The target was an AraC family ligand binding domain-containing protein: MAYAANKKSKYVYTIEDIPLVPLTETSSTRFVAADGALLSFIQNPPGAVFPMHSHDAVQILIILEGSEEHVCGDEKFTMTAGDVCIHPSGMVHGGTTTTGFKGIDVFIPPREDYLELMAKHGLPTKPNE

The starting nanobody, numbered sequentially along its chain: QVQLQESGGGLVQAGGSLRLSCAASGRDISFDSMGWYRQAPGKERELVATILEGNIALYADSVRGRFTIARDNAKNTVYLQMNSLNPEDTAVYYCNAIRPKGGGVLLDEYWGQGTQVTVSS

Structure prediction before any mutation:
């Protein structure tokens, strides 16, 4: 993959140059592993659904564009651009988007299942490699 | 493994009602996210309604207030009640089920074969 050849610096990531990793037939993401955290630059099409689930990693979800109907624990709310939601470790969450949205998920510590997926696609699982 | 079968489609006059059913087999859908999508000729498939675990229902703007999604876990079936139908609702309606794969964020998606809804003017 050619994104490393186009970097300004080993410390700098340009989101558009990060390879897409498929998650479903229509959903994909771009990953950057930082020591102690994992960033996922998500683009979700209209109609995407995120089933209720949980994981040990703390998740910080930042909405950049569009909107999402989100569920965290017992609460339901709409997230729009500029909103940030913090899922504590183990918190059940899910949602859907009718408009589609773009956002950033930060996982602390990195999710092991995502690191395995990155490795299968030949992506670095350590920063600045 | 999961099989979804839609039924309840047909021809109805504008202003009428239909109830679509999606019967699931091969797995208990109580904890799945279930949804209805539709595709009109020459258009992309679009989300109509989804129901998450905990009976949290979400709708496209074009159907809000007219359509209701509901789940009957005892019958392993999800329904779409469609009221105040108009010709623009004419489409093939598909049921889907979405579940986490292997306890992670990866998702399995399963689709029915669709049921035709035709609304005459």
């Amino acid at each position: 993959m050619a994104y490393a050849a186009n970097k300004k610096s080993k410390y700098v990531y340009t989101i558009e140059d990060i390879p897409l990793v498929p998650l479903t037939e229509t959903s994909s993401t771009r990953f950057v592993a930082a020591d102690g955290a994992l960033l996922s630059f998500i683009q979700n099409p209209p109609g995407a659904v995120f089933p209720m689930h949980s994981h040990d990693a703390v998740q910080i979800l930042i909405i950049l564009e569009g909107s999402e109907e989100h569920v965290c624990g017992d609460e339901k709310f709409t997230m729009t651009a500029g909103d940030v939601c913090i899922h504590p470790s183990g918190m059940v969450h899910g949602g859907t988007t009718t408009t589609g949205f773009k956002g950033i998920d930060v996982f602390i510590p990195p999710r092991e299942d995502y690191l395995e997926l990155m490795a299968k696609h030949g992506l670095p699982t350590k920063p600045n490699e | 493994q999961v099989q979804l079968q839609e039924s309840g489609g047909g021809l109805v006059q504008a202003g009428g009602s239909l109830r679509l059913s999606c019967a699931a087999s091969g797995r208990d859908i109580s904890f799945d996210s279930m949804g209805w999508y539709r595709q009109a000729p020459g258009k992309e498939r679009e989300l109509v309604a989804t129901i998450l675990e905990g009976n949290i229902a979400l709708y496209a703007d074009s159907v809000r207030g007219r359509f209701t999604i509901a789940r009957d876990n005892a019958k392993n079936t999800v329904y779409l009640q469609m009221n105040s139908l108009n010709p623009e609702d004419t489409a093939v309606y598909y049921c889907n089920a979405i579940r986490p794969k292997g306890g992670g964020v990866l998702l399995d998606e399963y689709w029915g074969q669709g049921t035709q809804v035709t609304v005459s003017s």

All structures and binding outcomes here were computed predictions, and none was measured.

## Candidate 1: positions 33, 58 and 105

The binder bearing Ser33 to Thr, Leu58 to Val and Val105 to Ile was predicted to stick less well than the running best, the starting design. Ser33 had rested on target Pro51, Leu58 on target Glu69 and Thr96, and Val105 on target Tyr114. The candidate had no reliable pose, so contacts could not explain the loss.

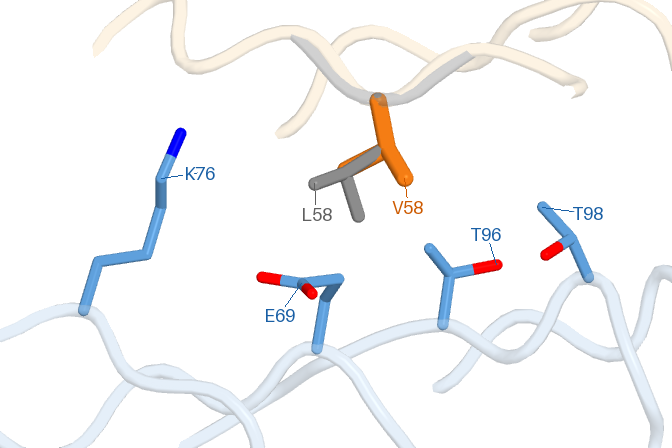
Leu58 to Val overlaid on the earlier pose, with the old side chain gray, the new one orange, and target Glu69, Lys76 and Thr96 blue. Throughout, dashed lines are the polar contacts of just the one model drawn; some don't hold up in repeat predictions, and the text doesn't count them.

## Candidate 2: positions 50, 59 and 109

The predicted affinity conferred by Thr50 to Trp, Tyr59 to Thr and Glu109 to Ser trailed that of the running best. Thr50 in CDR2 had sat against target Val49 and Thr96, while the other two only grazed the surface. An indole may have been too bulky there, though no dependable pose emerged.

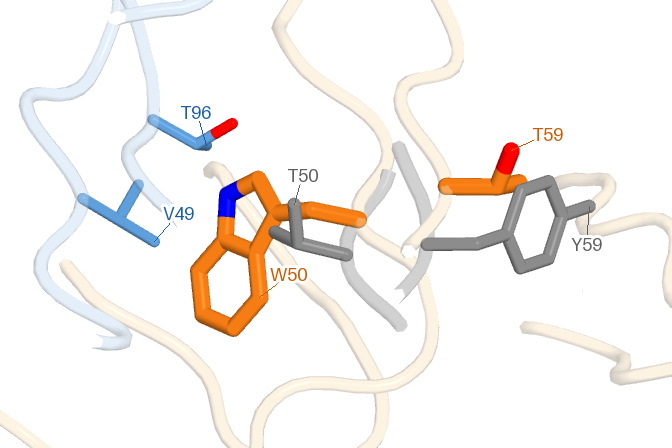
Thr50 to Trp and Tyr59 to Thr, with target Val49 and Thr96.

## Candidate 3: position 104

The binder's Gly104 was changed to Tyr, and computed binding stayed about the same. Like the glycine, the tyrosine only brushed target Arg111 and Asp113, so its ring apparently added little. The mutation was not kept.

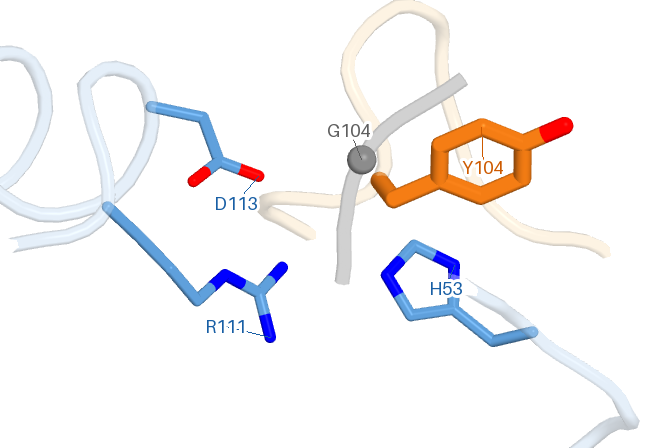
Gly104 to Tyr, with target His53, Arg111 and Asp113.

## Candidate 4: positions 33, 58 and 100

Mutating Ser33 to Pro, Leu58 to His and Pro100 to Glu hurt predicted binding. Ser33 and, more loosely, Pro100 had touched target Pro51, while Leu58 lay on target Glu69 and Thr96. Proline might have distorted CDR1, or the polar replacements packed poorly, but the candidate could not be placed with confidence.

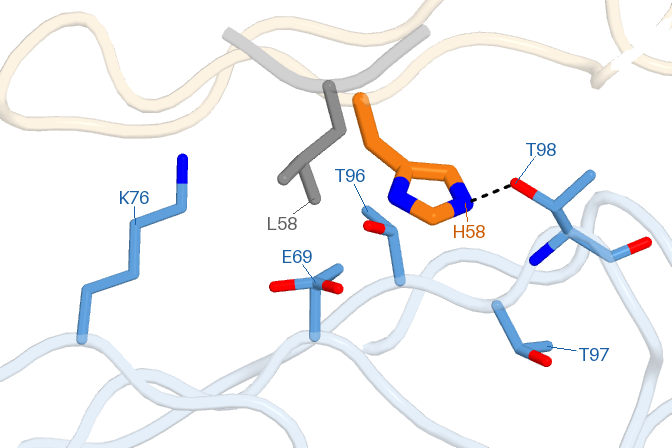
Leu58 to His, with target Glu69, Lys76 and Thr96.

## Candidate 5: positions 33, 52 and 104

With Ser33 to Ala, Leu52 to Asp and Gly104 to Asn, the binder was expected to hold the target more weakly than the running best. Leu52 had covered target Gly95, and burying a carboxylate there would plausibly be costly. With three mutations and an uncertain pose, the cause stayed open.

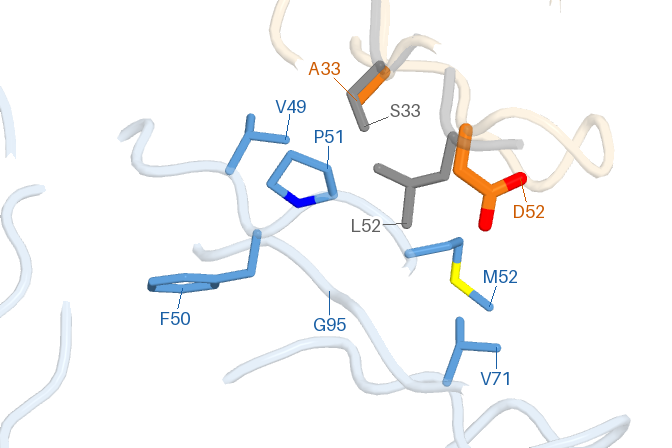
Leu52 to Asp and Ser33 to Ala overlaid on the earlier pose, with target Pro51, Met52 and Gly95.

## Candidate 6: positions 33, 104 and 107

The modelled affinity with Ser33 to Phe, Gly104 to Arg and Leu107 to Tyr fell short of the running best's. Ser33 and Leu107 had both met target Pro51, with Leu107 also reaching target Thr24. Two aromatic rings may have crowded the proline, although there was no trustworthy pose to check.

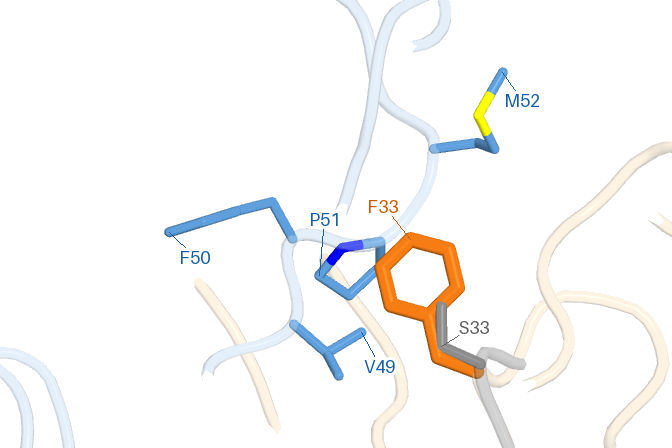
Ser33 to Phe overlaid on the earlier pose, with target Val49 through Met52.

## Candidate 7: position 58

The binder's Leu58 was changed to Phe, and the predicted outcome was an improvement. The phenylalanine kept the leucine's contacts with target Glu69 and Thr96 and added target Val71 and Lys76. Its broad ring probably covered more of the nonpolar surface across these strands. This became the running best.

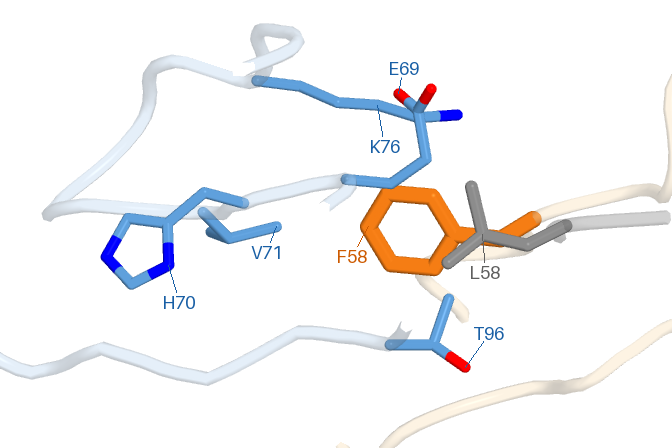
Leu58 to Phe, with target Glu69, Val71, Lys76 and Thr96.

## Candidate 8: positions 33, 56 and 106

Changing Ser33 to Ile, Ile56 to Leu and Leu106 to Ala hurt predicted binding badly. In the running best, Ser33 skimmed target Val49 and Pro51, Ile56 lay against target Met52 and Val71, and Leu106 met target Leu23. Crowding at 33 and lost hydrophobic contact at 106 were plausible causes, but no reliable pose was found.

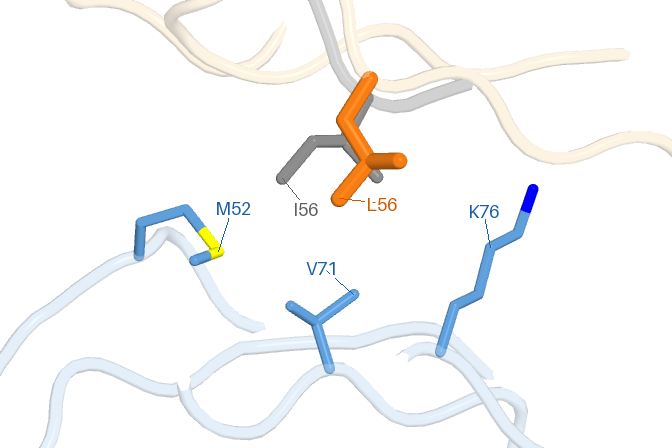
Ile56 to Leu overlaid on the earlier pose, with target Met52, Val71 and Lys76.

## Candidate 9: positions 33 and 105

The binder bearing Ser33 to Ala and Val105 to Gly was predicted to stick better than the running best. Ala33 settled onto target Pro51, which the serine had only skimmed, and binder Leu47 and Thr50 gained packing against target Val49. Gly105 gave up the valine's close contact with target Asp113 and Tyr114, and binder Ile56 lost its hold on target Met52.

A methyl group may have suited the proline ring better than a hydroxyl, and glycine may have let CDR3 relax. Neither effect was isolated, and both mutations were carried forward.

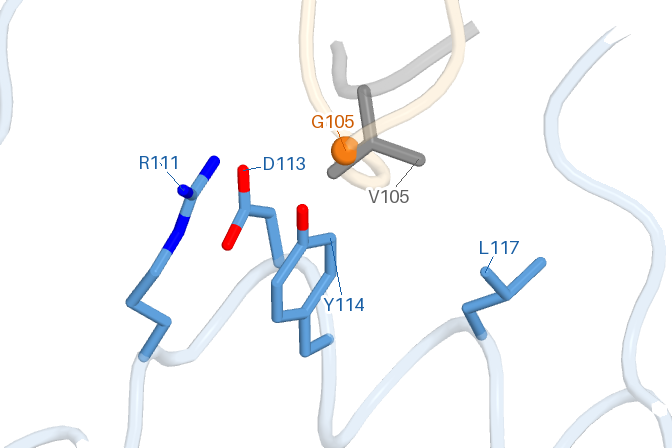
Val105 to Gly, with target Arg111, Asp113, Tyr114 and Leu117.

## Candidate 10: positions 50 and 98

The computed affinity conferred by Thr50 to Tyr and Ile98 to Ala was below that of the running best. Tyr50 kept target Val49 but lost Thr96. Ile98 had spanned target Val49 and Pro51, whereas alanine hardly reached the proline, and binder Leu47 also came off Val49. New CDR3 contacts with target His53 and Arg111 apparently could not repay the thinning of this hydrophobic patch.

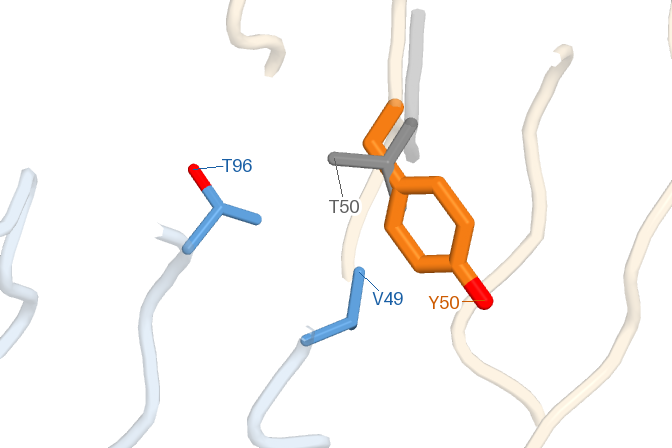
Thr50 to Tyr, with target Val49 and Thr96.

## Candidate 11: positions 52 and 107

The binder received Leu52 to Lys and Leu107 to Tyr, and the predicted result was a steep decline. Leu52 had leaned on target Met52. Leu107 had packed against target Thr24 and Pro51 and shared a main-chain hydrogen bond with target Leu23. Charge or bulk may have disrupted these sites, though the new pose was uncertain.

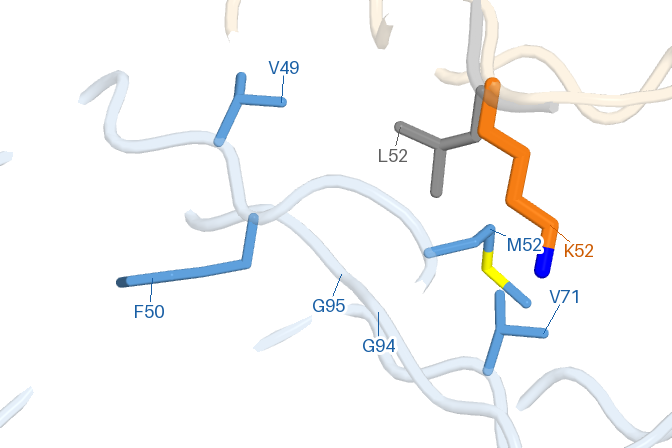
Leu52 to Lys overlaid on the earlier pose, with target Met52, Val71 and Gly95.

## Candidate 12: positions 33, 98 and 99

Mutating Ala33 to Trp, Ile98 to Pro and Arg99 to Asp severely weakened modelled binding. All three original residues had bordered target Pro51, Arg99 only loosely. Tryptophan probably needed too much room, and proline may have disturbed the strand entering CDR3, but no convincing pose was available.

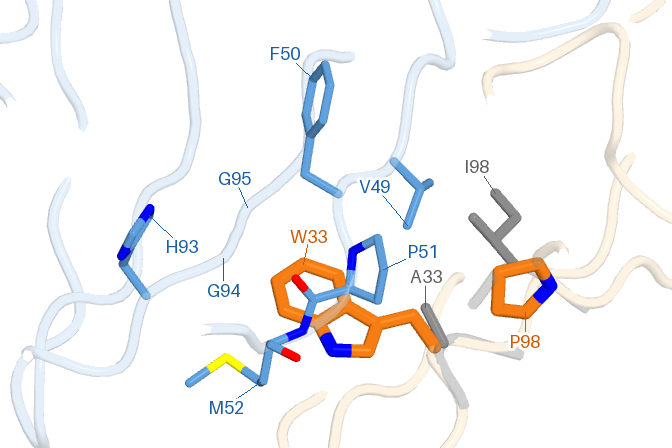
Ala33 to Trp and Ile98 to Pro overlaid on the earlier pose, with target Val49 through Met52.

## Candidate 13: positions 57, 103 and 109

With Ala57 to Thr, Gly103 to Glu and Glu109 to His, the binder was predicted to hold more tightly than the running best. Glu109 had sat near target Glu25, and histidine packed against that residue instead, probably relieving repulsion. Glu103 reached target His55, despite approaching the target's acidic Asp56 and Asp113. Thr57 preserved a backbone hydrogen bond to target Lys76.

Elsewhere, binder Ile56 regained target Met52, and binder Thr50 lost target Thr96. All three mutations were kept, their separate contributions unknown.

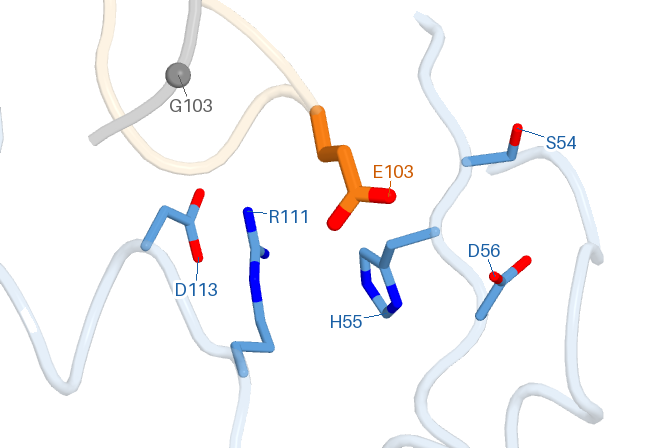
Gly103 to Glu with the old binder overlaid on the new pose, beside target His55, Asp56, Arg111 and Asp113.

## Candidate 14: position 104

The predicted affinity with Gly104 to Arg lagged behind that of the running best. The glycine had lightly touched target His53 and Arg111. Arginine came close to target Lys120, while binder Glu103 drew away from target His55 and the nearby aspartates. Repulsion between positive charges, a shifted loop or both could have been responsible.

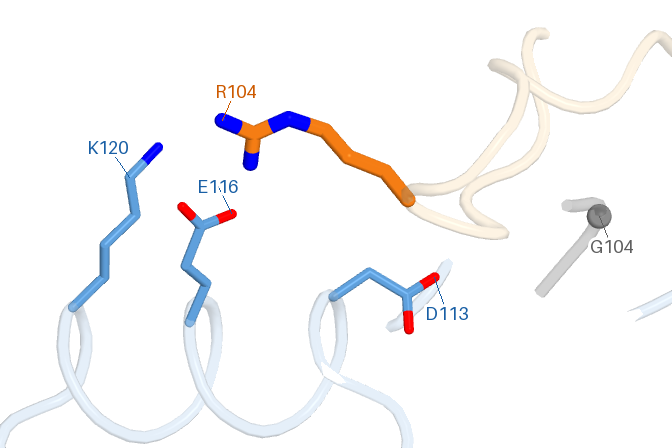
Gly104 to Arg with the old binder overlaid on the new pose, beside target Asp113, Glu116 and Lys120.

## Candidate 15: positions 29, 53 and 100

The binder received Ile29 to Val, Glu53 to Thr and Pro100 to Ile, and computed binding improved. Ile100 retained target Pro51 and added His53. Thr53 touched target Met52 less than the glutamate had, and position 29 made no steady contact either way.

Binder Asp32 and Leu52 gained packing on target Pro51, binder Phe58 reached target Gly95, and binder Glu103 moved clear of target Asp56. Fuller enclosure of the proline was a plausible explanation, though no single mutation could be credited. All three were kept.

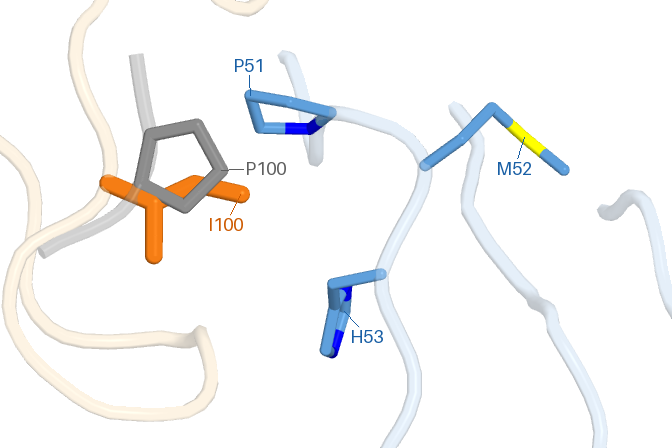
Pro100 to Ile, with target Pro51, Met52 and His53.

## The final design and the target's preferences

Candidate 15 was the best overall, with a confidently modelled interface and far better predicted binding than the start. It carried the new residues Val29, Ala33, Thr53, Thr57, Phe58, Ile100, Glu103, Gly105 and His109.

Its sequence: QVQLQESGGGLVQAGGSLRLSCAASGRDVSFDAMGWYRQAPGKERELVATILTGNITFYADSVRGRFTIARDNAKNTVYLQMNSLNPEDTAVYYCNAIRIKGEGGLLDHYWGQGTQVTVSS

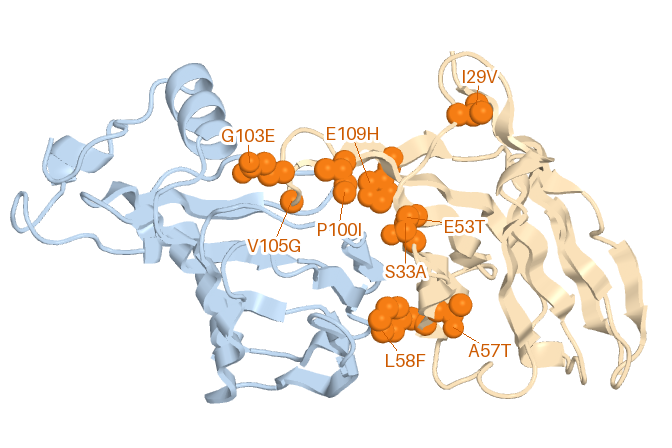
The final complex, with the target pale blue, the binder pale orange, and side chains that differ from the start as orange spheres.

The predictions favored a close, largely nonpolar fit around target Val49, Pro51 and Met52. The binder supplied it with small Ala33 and Thr50 and aliphatic Leu47, Leu52, Ile56, Ile98, Ile100 and Leu107. On the neighboring strands they favored phenylalanine at binder position 58, the only gain traced to a single mutation. Binder Leu106 covered target Leu23 and Leu117, while hydrogen bonds joined binder Tyr37, Thr57 and Leu107 to target Gly47, Lys76 and Leu23, respectively.

At the polar rim, the favored design set binder His109, rather than an acid, against target Glu25. Binder Glu103 formed a salt bridge with target Arg111, and the backbone of binder Gly104 hydrogen-bonded to target Arg111 and Tyr114.

The predictions argued against arginine at binder position 104. More tentatively, since these mutations came in groups, they favored avoiding bulk at 33, aromatic rings at 50 and 107, charge at 52, and shortened side chains at 98 and 106.